User: My target is a DUF2442 domain-containing protein from Bacillota: MTGDIVRAQPLEDTILEIEYENGEVRVVNITPFLKGSLFEPLKNDSFFRKVFVNEETGTITWPNGADLCPDVLYMHSVPVSYTQKTGRVHRSSSKTGRVQP

My starting binder is a nanobody: QVQLQESGGGLVQPGGSLRLSCAASGRTFILIAGSWFRQAPGKEREFVAVALLDSGQSFYADSVQGRFTVSRDDAKNTVYLQMNSLKPEDTAVYYCAIVATPRGLLHGMYWGQGTQVTVSA

Structure prediction before any mutation:
């Protein structure tokens, strides 16, 4: 089970880069999800690139109300990177120990 | 912040026409898309039409394709929905929504309060 999506960036074709609230960055090709009339406009590049994050639901959505579930996207994505999401305290995990950077 | 006001709804006979208007006002923002949705009693809200403001392209739900036309007037910050050949199943509250970016790349969707369209058989 994943958390909310906090950033979505269209890449080429129907590929998205998505970032989850835990800092994971993943890439997903959404072609398999383009089923039904509501998703047909996503085959148009100008429409596809209008994707945005719905901050209330933590999902990604398009101007016609199409959206995709974060868990489904995660299961079909591949990892690209994992950024450490630290708050102001930075964790530092061990501030006194071996502090990174 | 951004406010939308729909107008133009009303009662019409089957086969008739109506034109809905959606005027956007508020602080400065960049309009990305204008959309129309509708909700009949007891049903979920459904997509009707969308116009992309940069490319001028429009997309429609299958149920309204060929009968409805979405358009806009940039000088008035207004999006329109021309509804022709209306049927009783078009009866619903129609909502305008806009996708806008106040600054940066994040888009937000903003909704009007709705206008009733009734097509009486």
């Amino acid at each position: 089970m994943t958390g909310d999506i906090v950033r979505a960036q269209p890449l080429e074709d129907t590929i998205l880069e998505i970032e989850y609230e835990n800092g994971e960055v993943r890439v997903v090709n959404i072609t398999p999800f383009l089923k039904g009339s509501l998703f047909e406009p996503l085959k148009n590049d100008s429409f596809f690139r209008k994707v945005f994050v719905n901050e209330e639901t933590g999902t990604i959505t398009w101007p016609n109300g199409a959206d995709l579930c974060p868990d489904v996207l995660y299961m079909h994505s591949v990892p690209v990177s994992y950024t450490q999401k630290t708050g102001r305290v930075h964790r530092s995990s061990s501030k006194t120990g071996r502090v990174q950077p | 912040q951004v406010q939308l006001q729909e107008s133009g709804g009303g009662l019409v006979q089957p086969g008739g026409s109506l034109r809905l208007s959606c005027a956007a006002s508020g602080r400065t923002f960049i309009l990305i898309a204008g959309s129309w949705f509708r909700q009949a009693p007891g049903k979920e809200r459904e997509f009707v039409a969308v116009a992309l403001l940069d490319s001028g392209q429009s997309f429609y739900a299958d149920s309204v394709q060929g009968r409805f036309t979405v358009s806009r007037d940039d000088a008035k910050n207004t999006v329109y929905l021309q509804m022709n050949s209306l049927k009783p199943e078009d009866t619903a509250v129609y909502y305008c929504a806009i996708v806008a970016t106040p600054r940066g790349l994040l888009h937000g969707m903003y909704w009007g309060q709705g206008t009733q369209v009734t097509v009486s058989a």

Where do they meet?

Reply: Numbering each chain sequentially, binder Leu52 and Phe59 lie against target Phe47 in a helical patch, while binder Ile32 and Asp54 meet target Lys50. Binder Ala33, Ser35, Phe37 and Phe47 cover the target's Pro63 to Gly65 loop, and CDR3 reaches target Phe52 on a strand. All structures and outcomes here come from computation, not experiment.

User: Does changing binder Ser55 to Thr and Gly108 to Arg gain or lose affinity?

Reply: Ser55 in CDR2 grazes target Ser46, and Gly108 in CDR3 has no steady contact. The design gains predicted affinity and becomes the running best. Thr55 keeps the light touch, while Arg108 just reaches target Glu55. Their opposite charges may help, though neither substitution is tested alone.

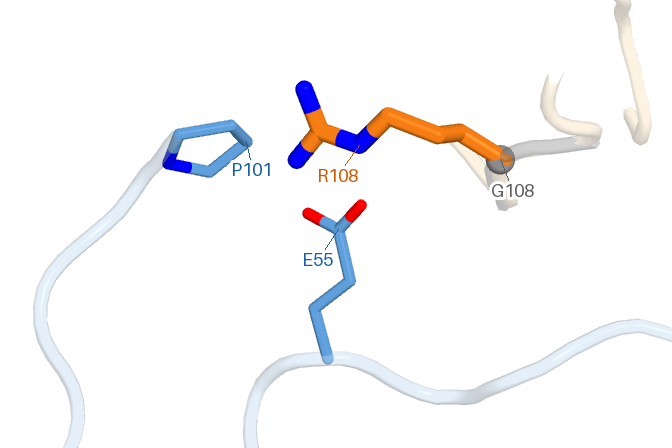
Binder Gly108 to Arg, with the old residue gray, the new one orange, and target Glu55 and Pro101 blue. The close-ups each come from a single predicted structure, whose polar contacts are dashed; a bond that most other predictions lack is treated as absent in the text.

User: What happens to binding with binder Leu52 to Phe and Gln57 to Asp?

Reply: In CDR2, Leu52 rests on target Ser46, Phe47 and Lys50, and Gln57 brushes target Asn44 and Ser46. Predicted binding drops sharply, so both substitutions are discarded. No reliable pose emerges, leaving crowding by the ring as only a guess.

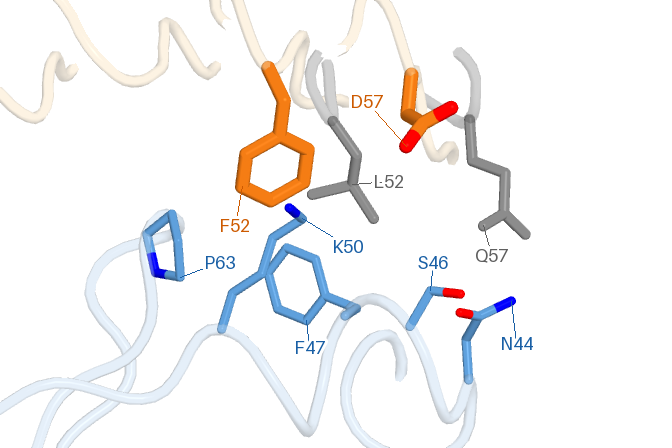
Binder Leu52 to Phe and Gln57 to Asp, near target Asn44, Ser46, Phe47 and Lys50.

User: How do binder Ser35 to Ala and Asp54 to Asn fare?

Reply: Ser35 in CDR1 hydrogen-bonds to the backbone of target Pro63, and Asp54 in CDR2 forms a salt bridge with target Lys50. The design is predicted to fare far worse and is dropped. Its placement is uncertain, but losing the hydroxyl, the charge or both could be responsible.

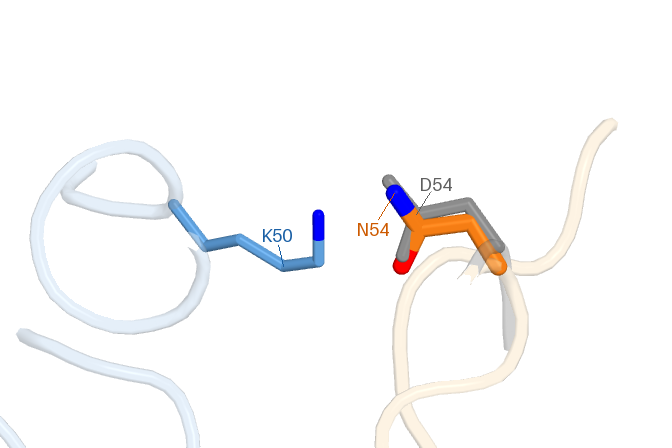
Binder Asp54 to Asn, beside target Lys50.

User: What is the expected effect of binder Ser35 to Trp and Phe59 to Val?

Reply: Ser35 bonds to target Pro63, while Phe59 in CDR2 covers target Pro41, Asn44 and Phe47. Binding is expected to diminish greatly, so the running best stands. There is no trustworthy pose; tryptophan may crowd the target loop, and valine may be too short to replace a ring.

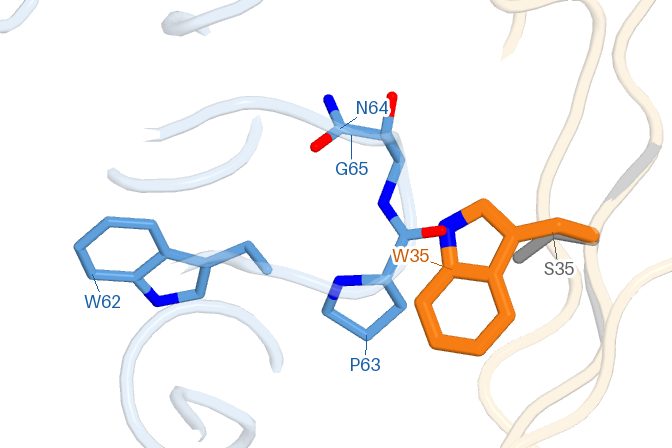
Binder Ser35 to Trp, laid onto the earlier design's pose, with target Trp62, Pro63, Asn64 and Gly65.

User: Is affinity lost or gained with binder Val99 to Trp and Met109 to Ala?

Reply: Both CDR3 residues sit against target Phe52 and Pro63. Much predicted affinity is lost, and neither substitution stays. Trp99 keeps those contacts and adds a hydrogen bond to the Pro63 backbone, and binder Gln57 gains one to target Asn44. Ala109, however, reaches only Phe52. Lost methionine packing or tryptophan's bulk may outweigh the new bonds.

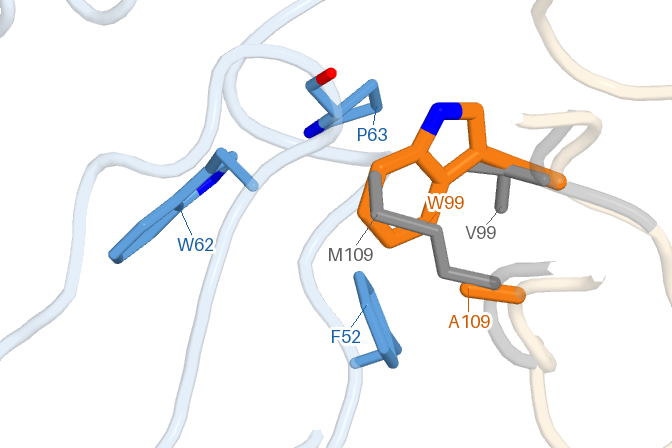
Binder Val99 to Trp and Met109 to Ala, with target Phe52, Trp62 and Pro63.

User: Do binder Ser35 to Gly and Asp54 to Gly gain or lose affinity?

Reply: These residues hold the target's Pro63 backbone and Lys50 charge, respectively. The design loses heavily in predicted affinity and is set aside. It cannot be placed reliably, but glycine offers neither side-chain interaction and may also loosen the binder's backbone.

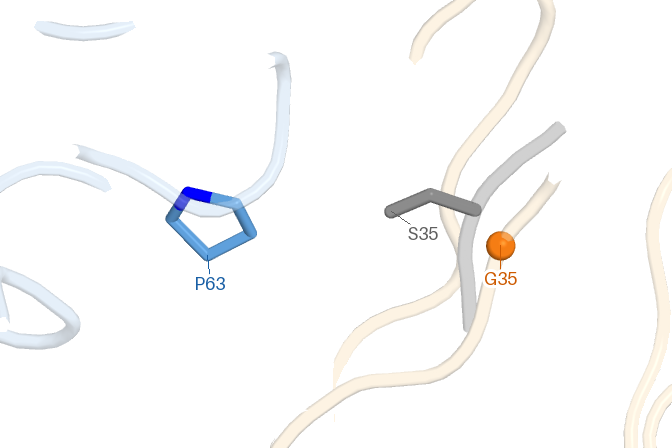
Binder Ser35 to Gly, beside target Pro63.

User: What happens with binder Ile32 to Leu and Leu53 to Arg?

Reply: Ile32 in CDR1 leans on target Lys50, while Leu53 in CDR2 has no lasting contact. Predicted binding falls steeply, leaving the running best unchanged. No dependable contacts explain this, although a positive charge near Lys50 could be unfavorable.

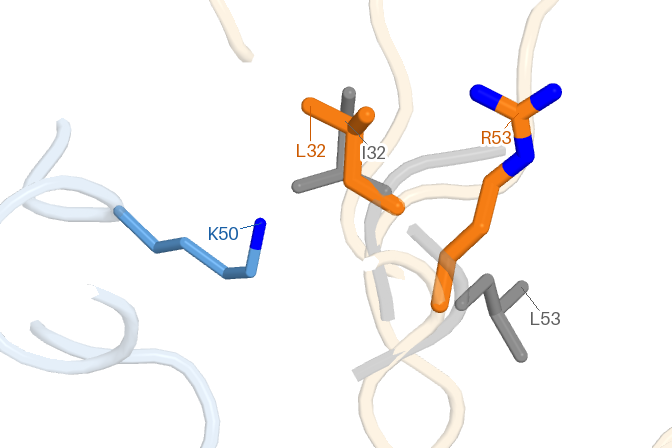
Binder Ile32 to Leu and Leu53 to Arg, with target Lys50.

User: How does binder Ile32 to Leu fare alongside His107 to Pro?

Reply: Ile32 meets target Lys50, and His107 in CDR3 lies against target Phe52. The design is predicted to fare better and becomes the running best. Leu32 keeps the Lys50 contact, while Pro107 only skims Phe52. The contacts don't explain the gain; perhaps proline stiffens the loop. Leu32 being acceptable here points to Arg53 as the previous design's problem.

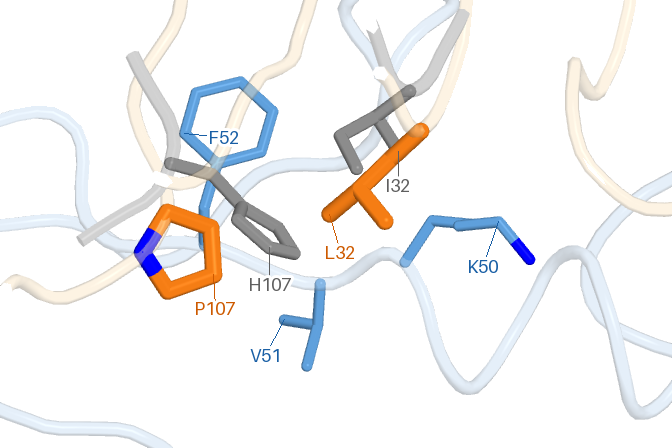
Binder His107 to Pro and Ile32 to Leu, with target Lys50, Val51 and Phe52.

User: What should I expect from binder Val50 to Ile and Phe59 to Tyr?

Reply: Val50 in CDR2 lightly touches target Phe47, Pro63 and Asn64, and Phe59 covers target Pro41, Asn44 and Phe47. Binding is expected to weaken greatly, so neither is kept. The pose is unresolved; an added methyl or hydroxyl may fit poorly around target Phe47.

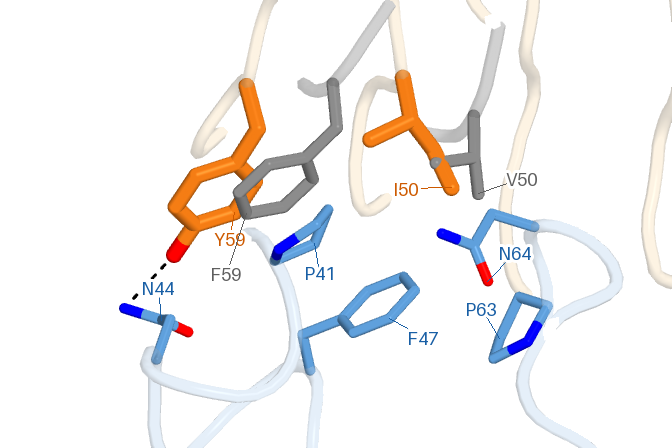
Binder Phe59 to Tyr and Val50 to Ile, with target Pro41, Asn44, Phe47 and Pro63.

User: Do binder Leu52 to Phe and Leu106 to Phe lose or gain affinity?

Reply: Leu52 nestles against target Ser46, Phe47 and Lys50, and Leu106 in CDR3 grazes target Val6. The predicted loss is large, and the design is discarded without a credible pose. Both designs with phenylalanine at binder position 52 do badly, suggesting a poor fit, though each carries another substitution.

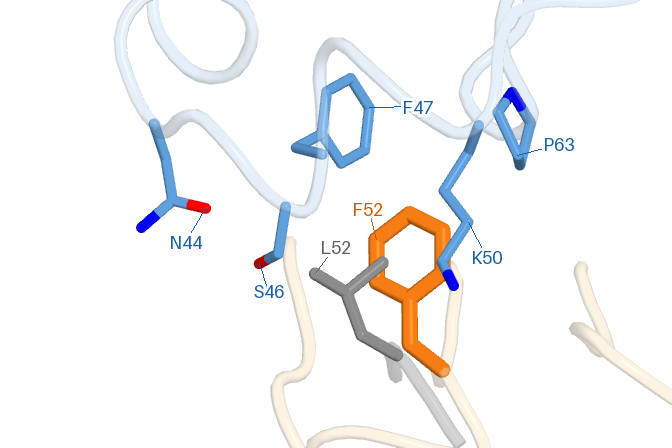
Binder Leu52 to Phe, near target Ser46, Phe47 and Lys50.

User: Is affinity gained or lost with binder Leu52 to Pro and Arg108 to Gly?

Reply: Leu52 occupies that same patch, and in the running best Arg108 now forms a salt bridge with target Glu55. Predicted affinity is far lower, so both residues stay as they are. No clear arrangement emerges. Proline may distort CDR2, and glycine cannot make the salt bridge.

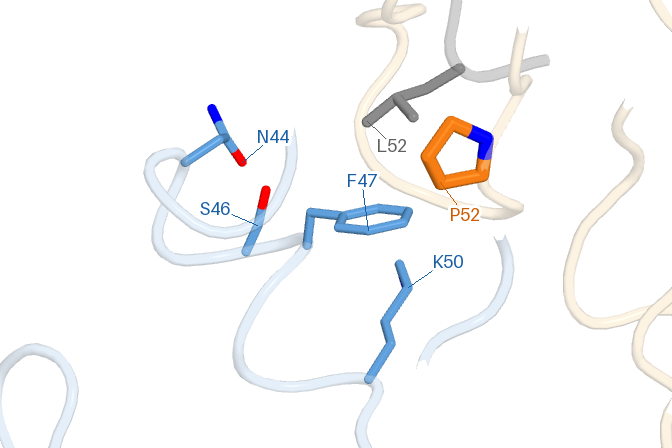
Binder Leu52 to Pro, with target Asn44, Ser46, Phe47 and Lys50.

User: What happens to binding with binder Leu32 to Tyr and Phe59 to Asp?

Reply: Leu32 touches target Lys50, and Phe59 spans target Pro41, Asn44 and Phe47. Predicted binding goes far down, and the running best holds. The geometry is uncertain, but aspartate plausibly suits that largely nonpolar patch badly, and tyrosine may be too bulky.

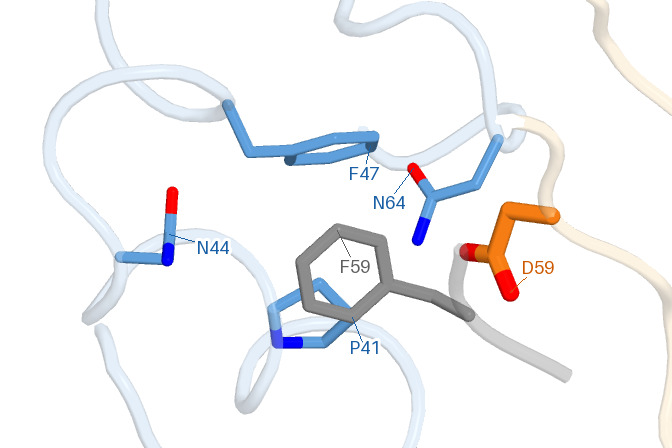
Binder Phe59 to Asp, with target Pro41, Asn44, Phe47 and Asn64.

User: How do binder Val99 to Leu and Thr101 to Glu fare?

Reply: In CDR3, Val99 contacts target Phe52 and Pro63, while Thr101 has no steady partner. This design is predicted to fare better and becomes the running best. Leu99 lies against target Lys50 and Phe52, and Glu101 makes no stable contact. Leucine's longer reach may help, but the glutamate could contribute too.

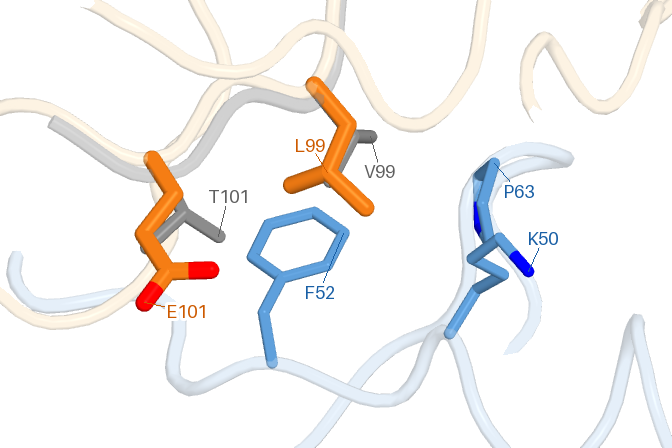
Binder Val99 to Leu and Thr101 to Glu, with target Lys50, Phe52 and Pro63.

User: What is the expected effect of binder Leu32 to Asn and Asp54 to Ser?

Reply: Both engage target Lys50, Leu32 by packing and Asp54 by charge. Binding is expected to diminish, so neither substitution is kept. Asn32 hardly reaches the lysine, and Ser54 makes a hydrogen bond in place of the salt bridge. Lys50 seems to favor a nonpolar neighbor for its chain and an acid for its tip.

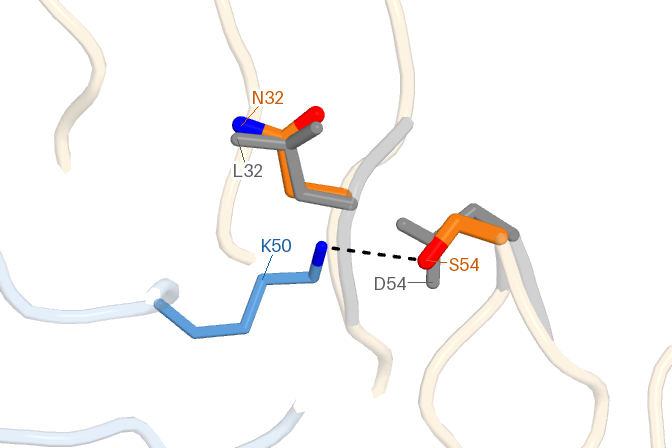
Binder Asp54 to Ser and Leu32 to Asn, around target Lys50.

User: Is affinity lost or gained with binder Leu32 to Trp and Leu52 to His?

Reply: Both leucines contact target Lys50, and Leu52 also meets target Ser46 and Phe47. Predicted affinity plunges, and the design is dropped. With no reliable pose, it is only an inference that rings fit here less well than leucines.

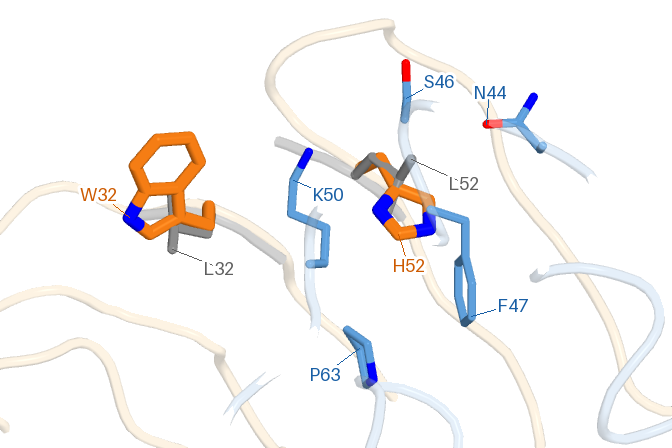
Binder Leu52 to His and Leu32 to Trp, laid onto the earlier design's pose, with target Ser46, Phe47 and Lys50.

User: Do binder Phe59 to Trp and Pro107 to Ala gain or lose affinity?

Reply: Phe59 rests on target Pro41, Asn44 and Phe47, and Pro107 skims target Phe52. Predicted affinity is about the same, so the running best stays. Trp59 and Ala107 keep those contacts, and binder Val50 now presses against target Phe47 and Pro63. Position 59 apparently accepts a larger ring, and proline seems dispensable at 107.

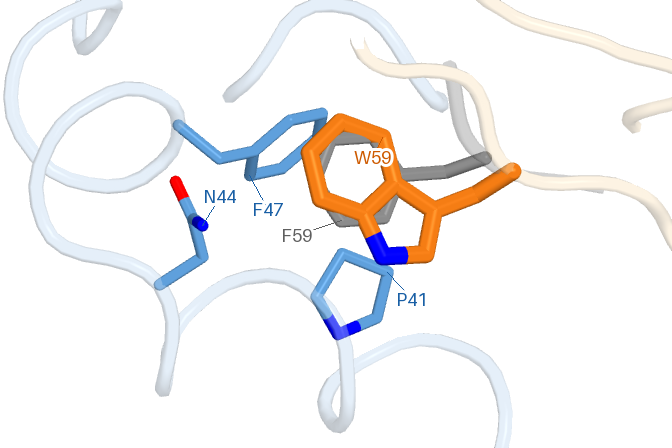
Binder Phe59 to Trp, with target Pro41, Asn44 and Phe47.

User: Which design is best overall?

Reply: It carries Ile32 to Leu, Ser55 to Thr, Val99 to Leu, Thr101 to Glu, His107 to Pro and Gly108 to Arg. Its interface is confidently modelled, and it is predicted to bind far better than the start: QVQLQESGGGLVQPGGSLRLSCAASGRTFILLAGSWFRQAPGKEREFVAVALLDTGQSFYADSVQGRFTVSRDDAKNTVYLQMNSLKPEDTAVYYCAILAEPRGLLPRMYWGQGTQVTVSA

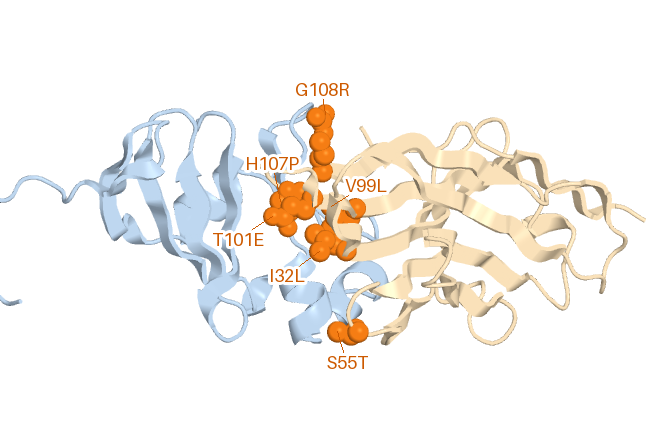
The final complex, with the target pale blue, the binder pale orange and side chains that differ from the start as orange spheres.

User: What does this target want from a binder?

Reply: The predictions favor binder Leu32, Leu52 and Leu99 around target Lys50, with Asp54 pairing with its charge, and phenylalanine or tryptophan at binder position 59 over target Pro41 and Phe47. At the target's Pro63 loop, they favor small binder residues, Ala33 and the hydrogen-bonding Ser35, alongside framework Phe37 and Phe47. Binder Met109 spans target Phe52 and Pro63, and binder Arg108 complements target Glu55.

They disfavor rings at binder positions 32 and 52, arginine at 53, replacing Ser35 or Asp54, valine, aspartate or tyrosine at 59, and Trp99 combined with Ala109. Because the substitutions come in pairs, each single-position preference remains an inference.